# Minibinder against Hydrogenase-4 component A (Moorellales)

The target is Hydrogenase-4 component A from Moorellales, possibly one domain of the full protein. Its cysteine motifs are typical of proteins that hold iron-sulfur clusters.

Target sequence: MGKIVVTPENCTGCKACMMVCSLVHEKAASYRRSRIRIKKNEEIEEATPVVCQQCDEAPCMDVCPVEAIRRNEKNEVLLFSDECTGCQLCIEACPYDAIFFDAEKGAAFKCDLCGGEPACVTMCKLPRAIRYES

The binder is an 86-residue helical minibinder.

Starting design: SLQRLEDLAARVIDENAEVMANISDLDYEEVYDVAEEVRDDMLEHYSEDEIRAMYYEVAGDPEEPFDLELFILAILFYVYYMRRQQ

Co-folded model of the target and the binder:
């Protein structure tokens, strides 16, 4: 249904999206808890937002042995961290490297689109390096 | 604590409700002016070290540079966003 579209050319590498994401989801300003990451290529001095692409064929869902990753009624692929056993197969399976692991909780986590109004997109209005298309 | 920063940001948002009501169509200069007001109000109540401690109160990456203005802007947007979810 909806997904976050990335335009790397517009990204300044400021990481504001990471900070607002962790505040919304964790009440903490922590890059490690963000469900969107900024990947920097130092050779060409470019920054790329890395976030779940809501794949039509979701490899993360296919490999989860406990079905903690599944689609909701809006057809969004969600990861339920409270059901996750920590095997990390989904992290290895994601072609975009957009699934992360919280070692303190022993669980994987990923973008959930904030229920249809992504906070990171709201934050990135001027450069528009990330947009929400539904 | 983070809650105190949230309360202060919420007060500044209320004081600038006209600007914040149109944030999706805003000139970012106006939003940055509001964020600077939030920064100034926070520094009247907290030192930069106290605000930095609130930033790192959970295990953050100490190798990432701390940017006070960016942190304040993120708190402003977070509070604005959370209020829209009601």
């Amino acid at each position: 249904m909806g997904k976050i579209v990335v335009t790397p050319e517009n990204c300044t590498g400021c990481k504001a999206c990471m900070m607002v994401c962790s505040l919304v989801h964790e009440k903490a300003a922590s890059y490690r808890r963000s469900r969107i990451r900024i990947k920097k290529n130092e050779e060409i001095e470019e920054a790329t937002p890395v976030v779940c692409q809501q794949c039509d064929e979701a490899p993360c869902m296919d490999v989860c042995p406990v079905e903690a990753i599944r689609r909701n009624e809006k057809n969004e692929v969600l990861l339920f961290s409270d059901e996750c056993t920590g095997c990390q197969l989904c992290i290895e399976a994601c072609p975009y490297d957009a699934i992360f692991f919280d070692a303190e909780k022993g669980a994987a986590f990923k973008c959930d689109l904030c229920g249809g109004e992504p906070a990171c997109v709201t934050m990135c209005k001027l450069p528009r390096a990330i947009r929400y298309e539904s | 604590s983070l809650q105190r920063l949230e309360d202060l940001a919420a007060r500044v948002i209320d004081e600038n409700a006209e600007v914040m009501a149109n944030i999706s169509d805003l000139d970012y200069e106006e939003v940055y002016d509001v964020a600077e007001e939030v920064r100034d109000d926070m520094l009247e109540h907290y030192s930069e070290d106290e605000i930095r401690a609130m930033y790192y109160e959970v295990a953050g990456d100490p190798e990432e540079p701390f940017d006070l203005e960016l942190f304040i802007l993120a708190i402003l947007f977070y509070v604005y966003y959370m209020r829209r979810q009601q």

In the starting model, helix 5 of the binder supplied most of the interface. L70, A74, I75 and Y78 met a greasy patch on the target formed by A16, M19, L23 and V24. L73 and F77 rested on the target's M123, while Y81, R84 and Q85 gathered around its E117. Helix 4 added Y55 and V58 against the target's M19, A28 and A29. The loop between these helices placed E64 on the target's Y31, and Y28 on helix 3 covered its L126.

All structures and outcomes here are computed, not measured: each effect is read from an interface score given by a structure prediction model. Each candidate was compared with the baseline, meaning the best design so far.

## Y28E and R84Y

This candidate changed two distant sites. Y28, on helix 3, lay against the target's L126, and R84, near the end of helix 5, formed a salt bridge with the target's E117. For binding to the target, the pair was predicted to be very harmful, and the baseline stayed as it was. The mutant's placement was too uncertain to list new contacts. Glutamate is a poor match for a greasy neighbor like L126, and tyrosine cannot replace arginine's positive charge, so either substitution may have contributed.

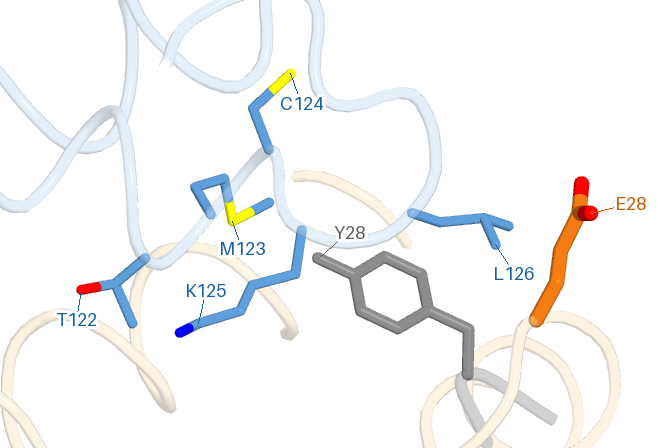
Close-up of Y28E laid onto the earlier design's pose, with the old side chain gray, the new one orange and target residues including K125 and L126 blue. The close-ups each come from a single predicted structure, whose polar contacts are dashed; the text follows the consensus of the predictions, so the two can differ.

## L70F

L70 sits at the start of helix 5, where it touched the target's A16 and M19. Carrying L70F, the binder was predicted to bind the target less readily than the baseline, which was kept. The model did not settle on a reliable pose for F70. Phenylalanine is also greasy but bulkier than leucine, so a shortage of room is a possible reason.

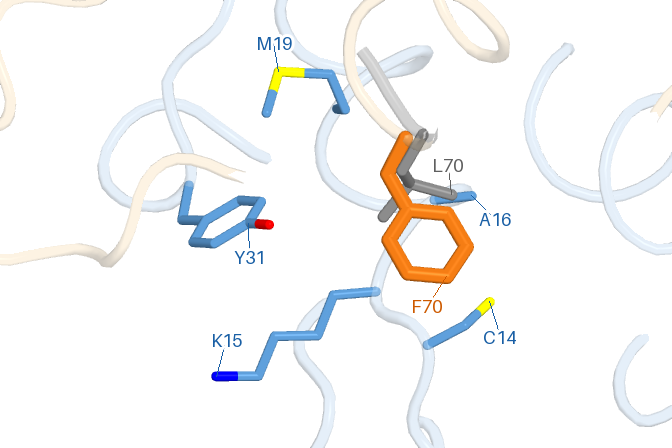
Close-up of L70F beside the target's A16, M19 and Y31.

## E64A and F77M

E64, in the loop before helix 5, rested on the target's Y31, and F77, on helix 5, covered its M123. Our model estimated that the two substitutions together diminished binding relative to the baseline, which was retained. Without a dependable pose, the new contacts are unknown. Alanine removes a charged side chain and methionine removes an aromatic ring, but this candidate cannot show which loss mattered.

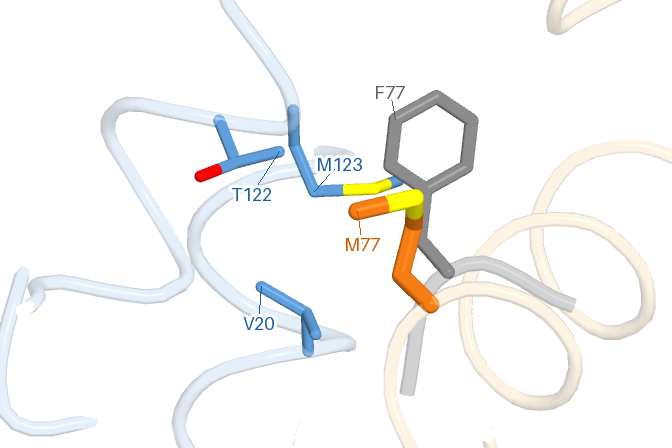
Close-up of F77M near the target's V20, T122 and M123.

## L26A and A74G

L26, in a binder loop, had no steady contact with the target. A74, midway along helix 5, pressed on the target's M19. Put simply, this pair was predicted to make the binder stick to the target more tightly than the baseline, and both substitutions were carried forward. G74 made only light contact with the target's M19, V20 and L23, and A26 grazed its L126. Elsewhere, L70 gained contact with the target's Y31 and Y80 with its T122, while Y78 lost a hydrogen bond to its K27. Less bulk at position 74 may have let the helix settle better, though the effects of the two edits were not separated.

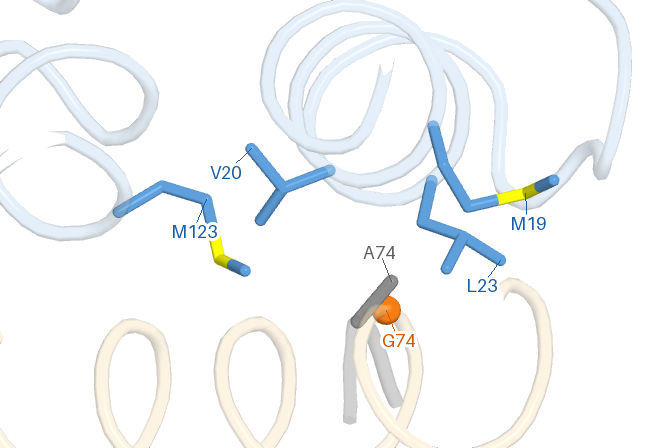
Close-up of A74G against the target's M19, V20 and L23.

## Y81F

Y81, toward the end of helix 5, lay against the target's V24, E117 and A119, and its side chain made a hydrogen bond to the backbone of E117. Honestly, the Y81F mutant looked like a large step backward in the predictions, and the baseline did not change. No trustworthy pose emerged. Phenylalanine keeps the ring but lacks the hydroxyl, so the loss of that hydrogen bond is the likely reason.

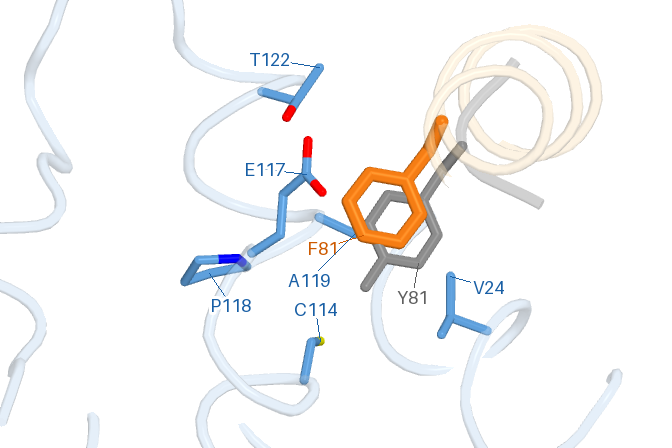
Close-up of Y81F near the target's V24, E117 and A119.

## L70P

In the current baseline, L70 touched the target's K15, A16, M19 and Y31. For binding to the target, L70P was predicted to be beneficial, and it joined the baseline. P70 itself kept only K15. Nearby, V58 regained the target's A28, and E64 formed a hydrogen bond to its S30 and leaned on its R32, while F77 let go of its T122. Proline is smaller than leucine, and the extra room may have helped the neighboring loop settle.

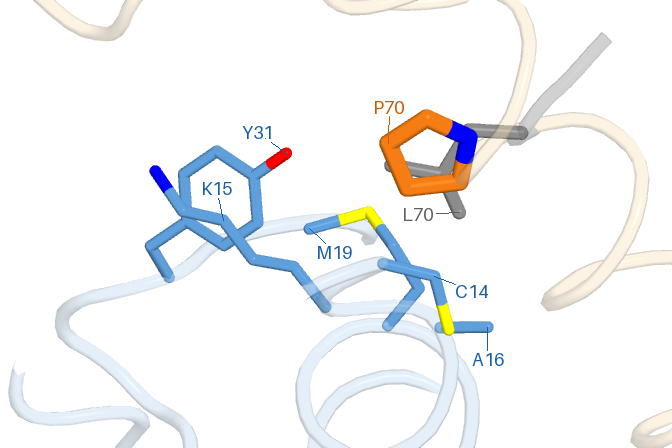
Close-up of L70P beside the target's K15, A16, M19 and Y31.

## F77V and Y78L

These neighbors on helix 5 face different parts of the target: F77 covered M123, and Y78 lay on L23 and V24. With both substitutions in place, the binder was predicted to bind the target far less readily than the baseline, which was kept. The mutant could not be placed with confidence. Both edits swap an aromatic ring for a smaller aliphatic side chain, so lost contact area is a reasonable explanation, though it cannot be divided between them.

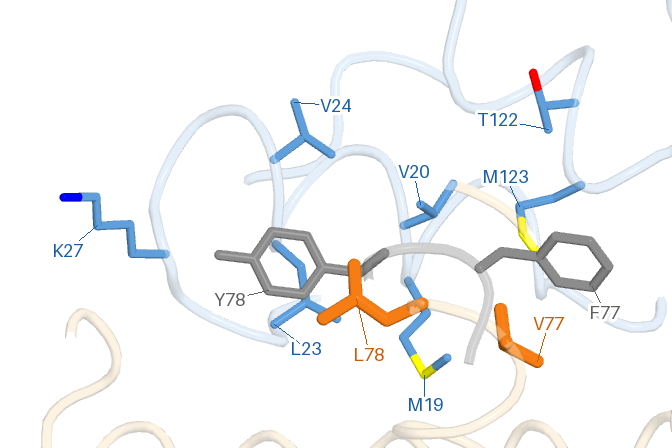
Close-up of F77V and Y78L against the target's L23, V24 and M123.

## D61A

D61, in the loop after helix 4, formed a salt bridge with the target's R32. Our model estimated that D61A strongly diminished binding, so the baseline stood. A61 had no lasting contact with the target, and V58 also lost its hold on the target's A28 and A29. Alanine has no charge to pair with arginine, which probably accounts for much of the drop.

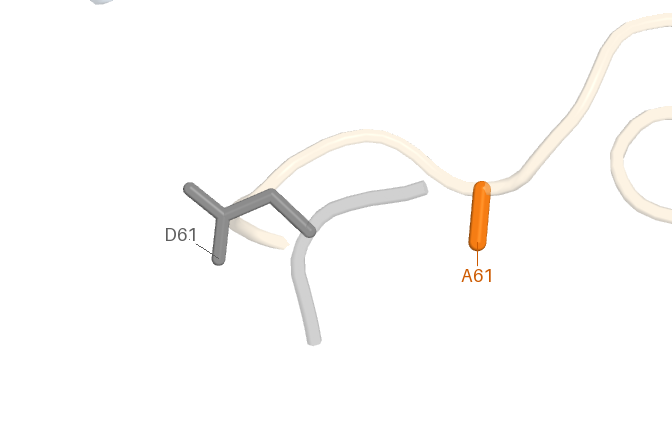
Close-up of D61A with the old binder laid onto the new pose, where no target residue is close enough to be drawn.

## D61E

The same aspartate was next replaced by glutamate, which has the same charge on a longer side chain. Put simply, D61E was predicted to make this binder stick to the target less tightly than the baseline, and it was not adopted. E61 did not keep the salt bridge with the target's R32, and E64 lost its contacts with S30. The drop was smaller than for alanine. Negative charge alone seems not to be enough here; the shorter side chain probably fits better.

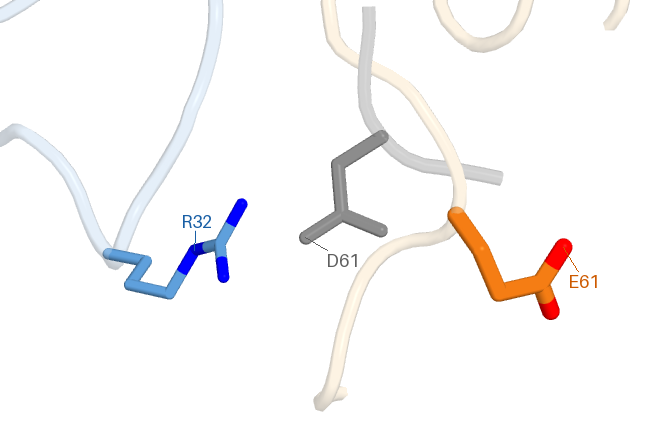
Close-up of D61E near the target's R32.

## G74V

G74, carried in the baseline since the paired edit with L26A, lightly touched the target's A16, M19, V20 and L23. Honestly, the G74V mutant looked like a large step backward by prediction, and glycine stayed. The model offered no firm pose for V74. Valine is greasy like its surroundings but much bulkier than glycine, so crowding against the target's helix is the likely problem.

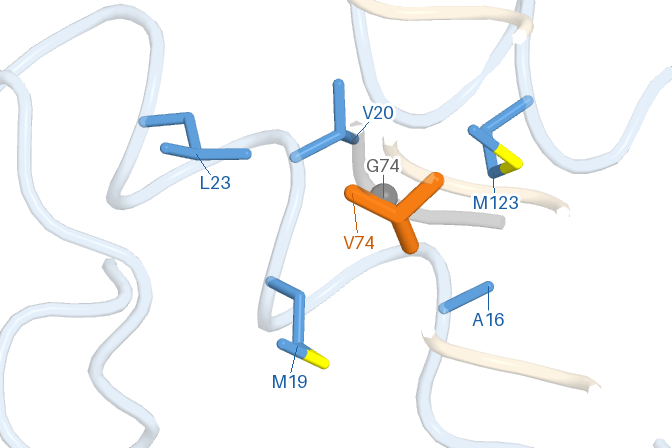
Close-up of G74V facing the target's A16, M19, V20 and L23.

## P65E

P65, in the loop before helix 5, only brushed the target's Y31. For binding to the target, P65E was predicted to be inconsequential, and the baseline kept its proline. E65 brushed Y31 in the same way. Y55 gained contact with the target's M19, while E64 lost R32 and I75 lost L23. A side chain with so little contact probably has little influence.

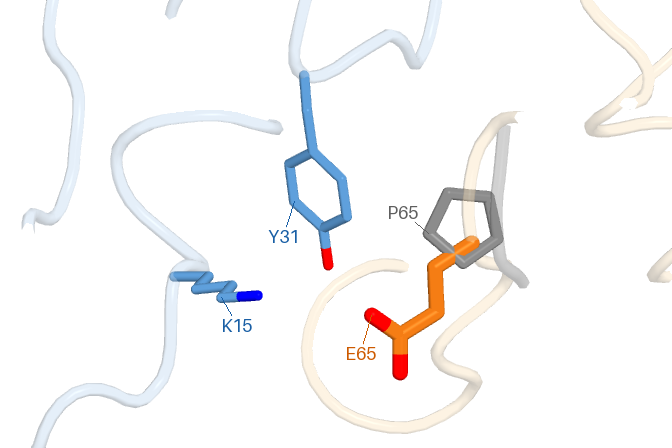
Close-up of P65E near the target's K15 and Y31.

## G74P

Position 74 was tried again, this time with proline in place of the glycine that skimmed the target's A16, M19, V20 and L23. With G74P, the binder was predicted to bind the target far less readily than the baseline, which remained in place. Its pose was not reliable. Proline is bulkier than glycine and tends to disrupt the middle of a helix, so either property could be to blame.

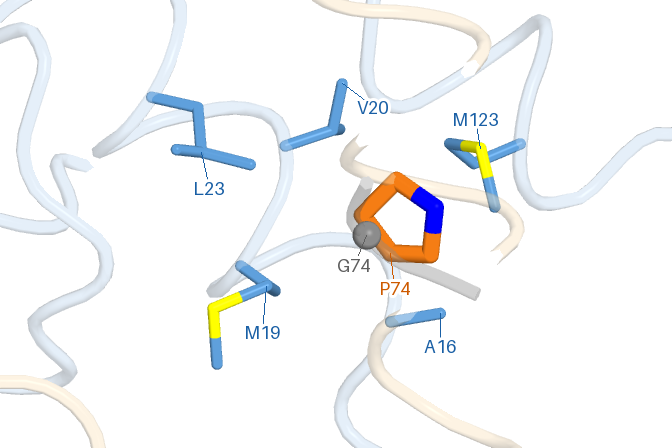
Close-up of G74P facing the target's A16, M19, V20 and L23.

## E64K

In the baseline, E64 made a hydrogen bond to the target's S30, and its side chain also bonded to the backbone of Y31 and R32. Our model estimated that E64K diminished binding, and the baseline was unchanged. K64 kept only its contact with Y31. Swapping a negative charge for a positive one beside the target's R32 likely introduced repulsion as well as costing hydrogen bonds.

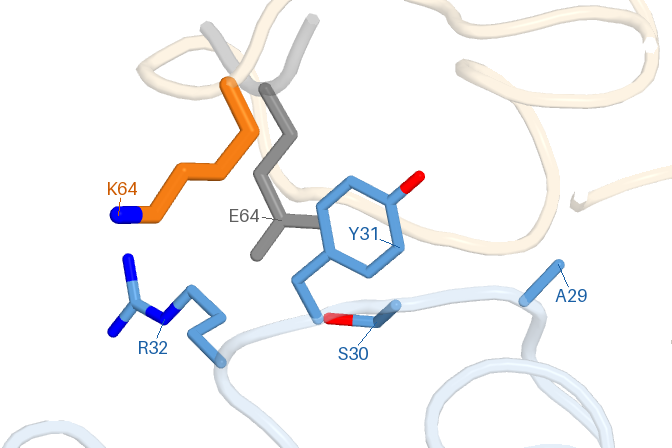
Close-up of E64K near the target's S30, Y31 and R32.

## P65D

P65, still only brushing the target's Y31, was replaced by aspartate. Put simply, P65D was predicted to leave the binder sticking to the target just as before, and the baseline was kept. D65 touched Y31 as lightly as proline had, and Y28 lost contact with the target's P127. As with glutamate, the light contact probably explains the small effect.

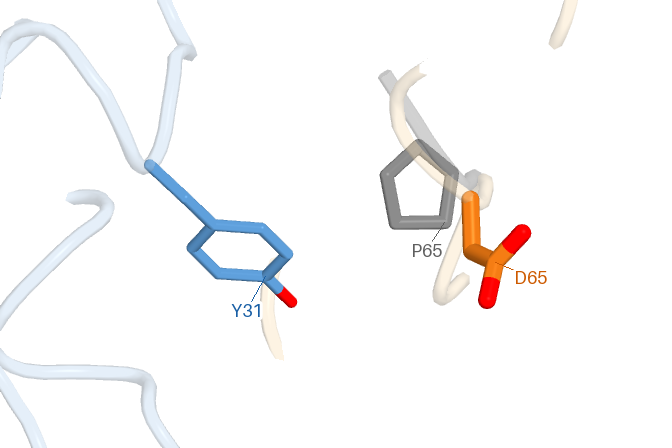
Close-up of P65D near the target's Y31.

## Y78L and R84N

On helix 5, Y78 lay on the target's L23 and V24, and R84 formed a salt bridge with its E117. Honestly, the double mutant looked like a large step backward in the predictions, and neither substitution was taken up. L78 moved to the target's M19, V20 and M123, while N84 had no steady contact. Asparagine is uncharged and cannot keep the salt bridge, and leucine lacks tyrosine's ring. The two losses were not separated.

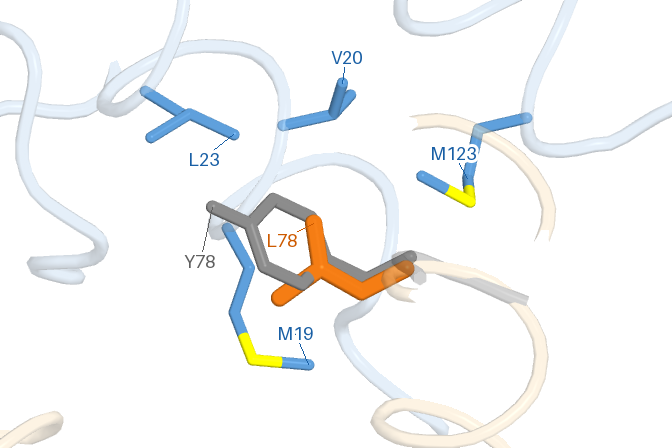
Close-up of Y78L with the old binder laid onto the new pose, near the target's M19, V20 and M123.

## A59S

A59, near the end of helix 4, lightly touched the target's A28, A29, S30 and R33. For binding to the target, A59S was predicted to be highly beneficial, and it entered the baseline. The backbone of S59 now made a hydrogen bond to R33, while V58 lost A29 and I75 lost L23. Serine is small enough to fit where alanine did, but these contacts do not fully explain so large a gain.

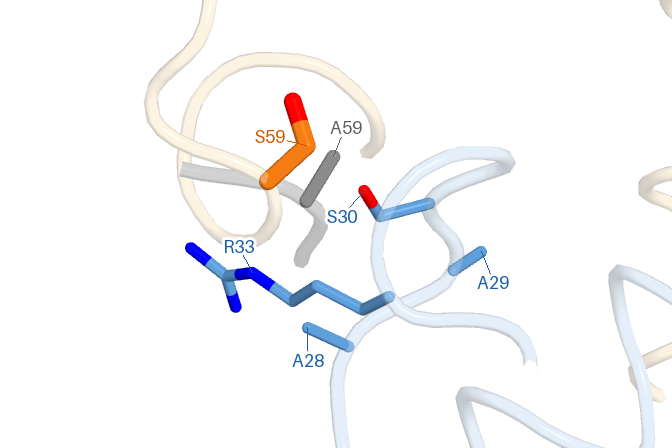
Close-up of A59S near the target's A28, A29, S30 and R33.

## Y55R and S59D

Both sites are on helix 4: Y55 lay on the target's A29, and the backbone of S59 bonded to its R33. With the two substitutions, the binder was predicted to bind the target far less readily than the baseline, which was kept. R55 still touched A29, D59 formed a salt bridge with R33, and the binder's E6 formed another with the target's K27. P65 lost Y31. The contacts do not explain the drop; new charge pairs evidently did not offset it.

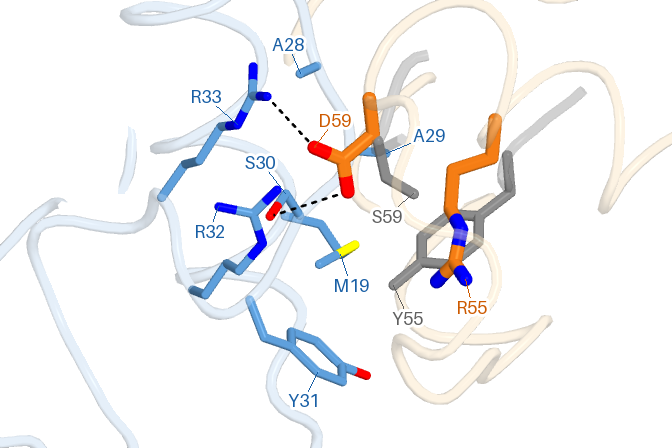
Close-up of Y55R and S59D near the target's A29, R32 and R33.

## Y55D

Here Y55, resting on the target's A29, was changed alone. Our model estimated that Y55D greatly diminished binding, and the baseline kept its tyrosine. D55 had no steady contact with the target. V58 lost A28, I23 lost K125, and the backbone bond from S59 to R33 disappeared. A small charged side chain is a poor substitute for a large aromatic one against alanine, which likely contributed.

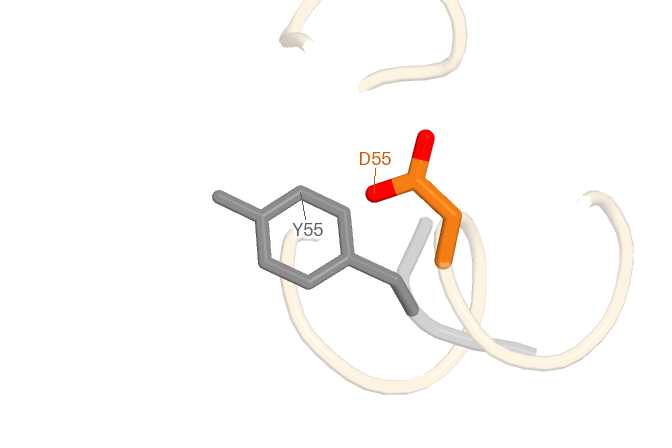
Close-up of Y55D with the old binder laid onto the new pose, where no target residue is close enough to be drawn.

## Final design

The best design was the A59S candidate, which also carries L26A, A74G and L70P. It was predicted to bind far better than the starting design, and its modelled interface is confident.

Final design: SLQRLEDLAARVIDENAEVMANISDADYEEVYDVAEEVRDDMLEHYSEDEIRAMYYEVSGDPEEPFDLEPFILGILFYVYYMRRQQ

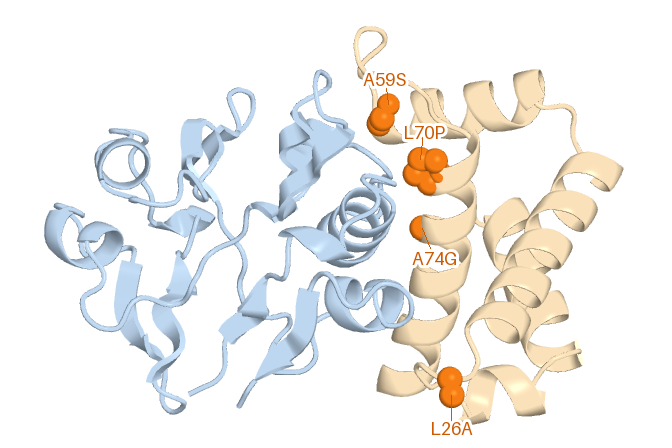
The whole final complex, with the target pale blue, the binder pale orange and the side chains that differ from the start shown as orange spheres.

## What this target wants from a binder

The predictions favor a helix that lies close to the target's A16, M19, V20 and L23. Position 74 should stay very small: valine and proline both did badly there, although glycine's own gain came together with L26A. At position 70, proline was favored over leucine, and the bulkier phenylalanine was not.

Aromatic side chains appear to carry much of the rest. Y81 needs its hydroxyl as well as its ring, to reach the backbone of the target's E117. Y55 should not become aspartate; arginine also failed there, but only alongside S59D. Y28, F77 and Y78 look worth keeping, though they were changed only in combination with other residues. The same caution applies to R84.

Near the target's R32, the binder wants negative charge of the right length. Aspartate at position 61 was favored over both glutamate and alanine, and glutamate at 64 over lysine. Position 59 favors small, polar serine; aspartate was tested there only together with Y55R. Position 65 tolerates proline, glutamate or aspartate about equally, so it offers little to gain from those choices.

The predictions therefore advise against adding bulk where the helices meet closely, removing the hydroxyl of Y81, or losing the negative charges that face R32.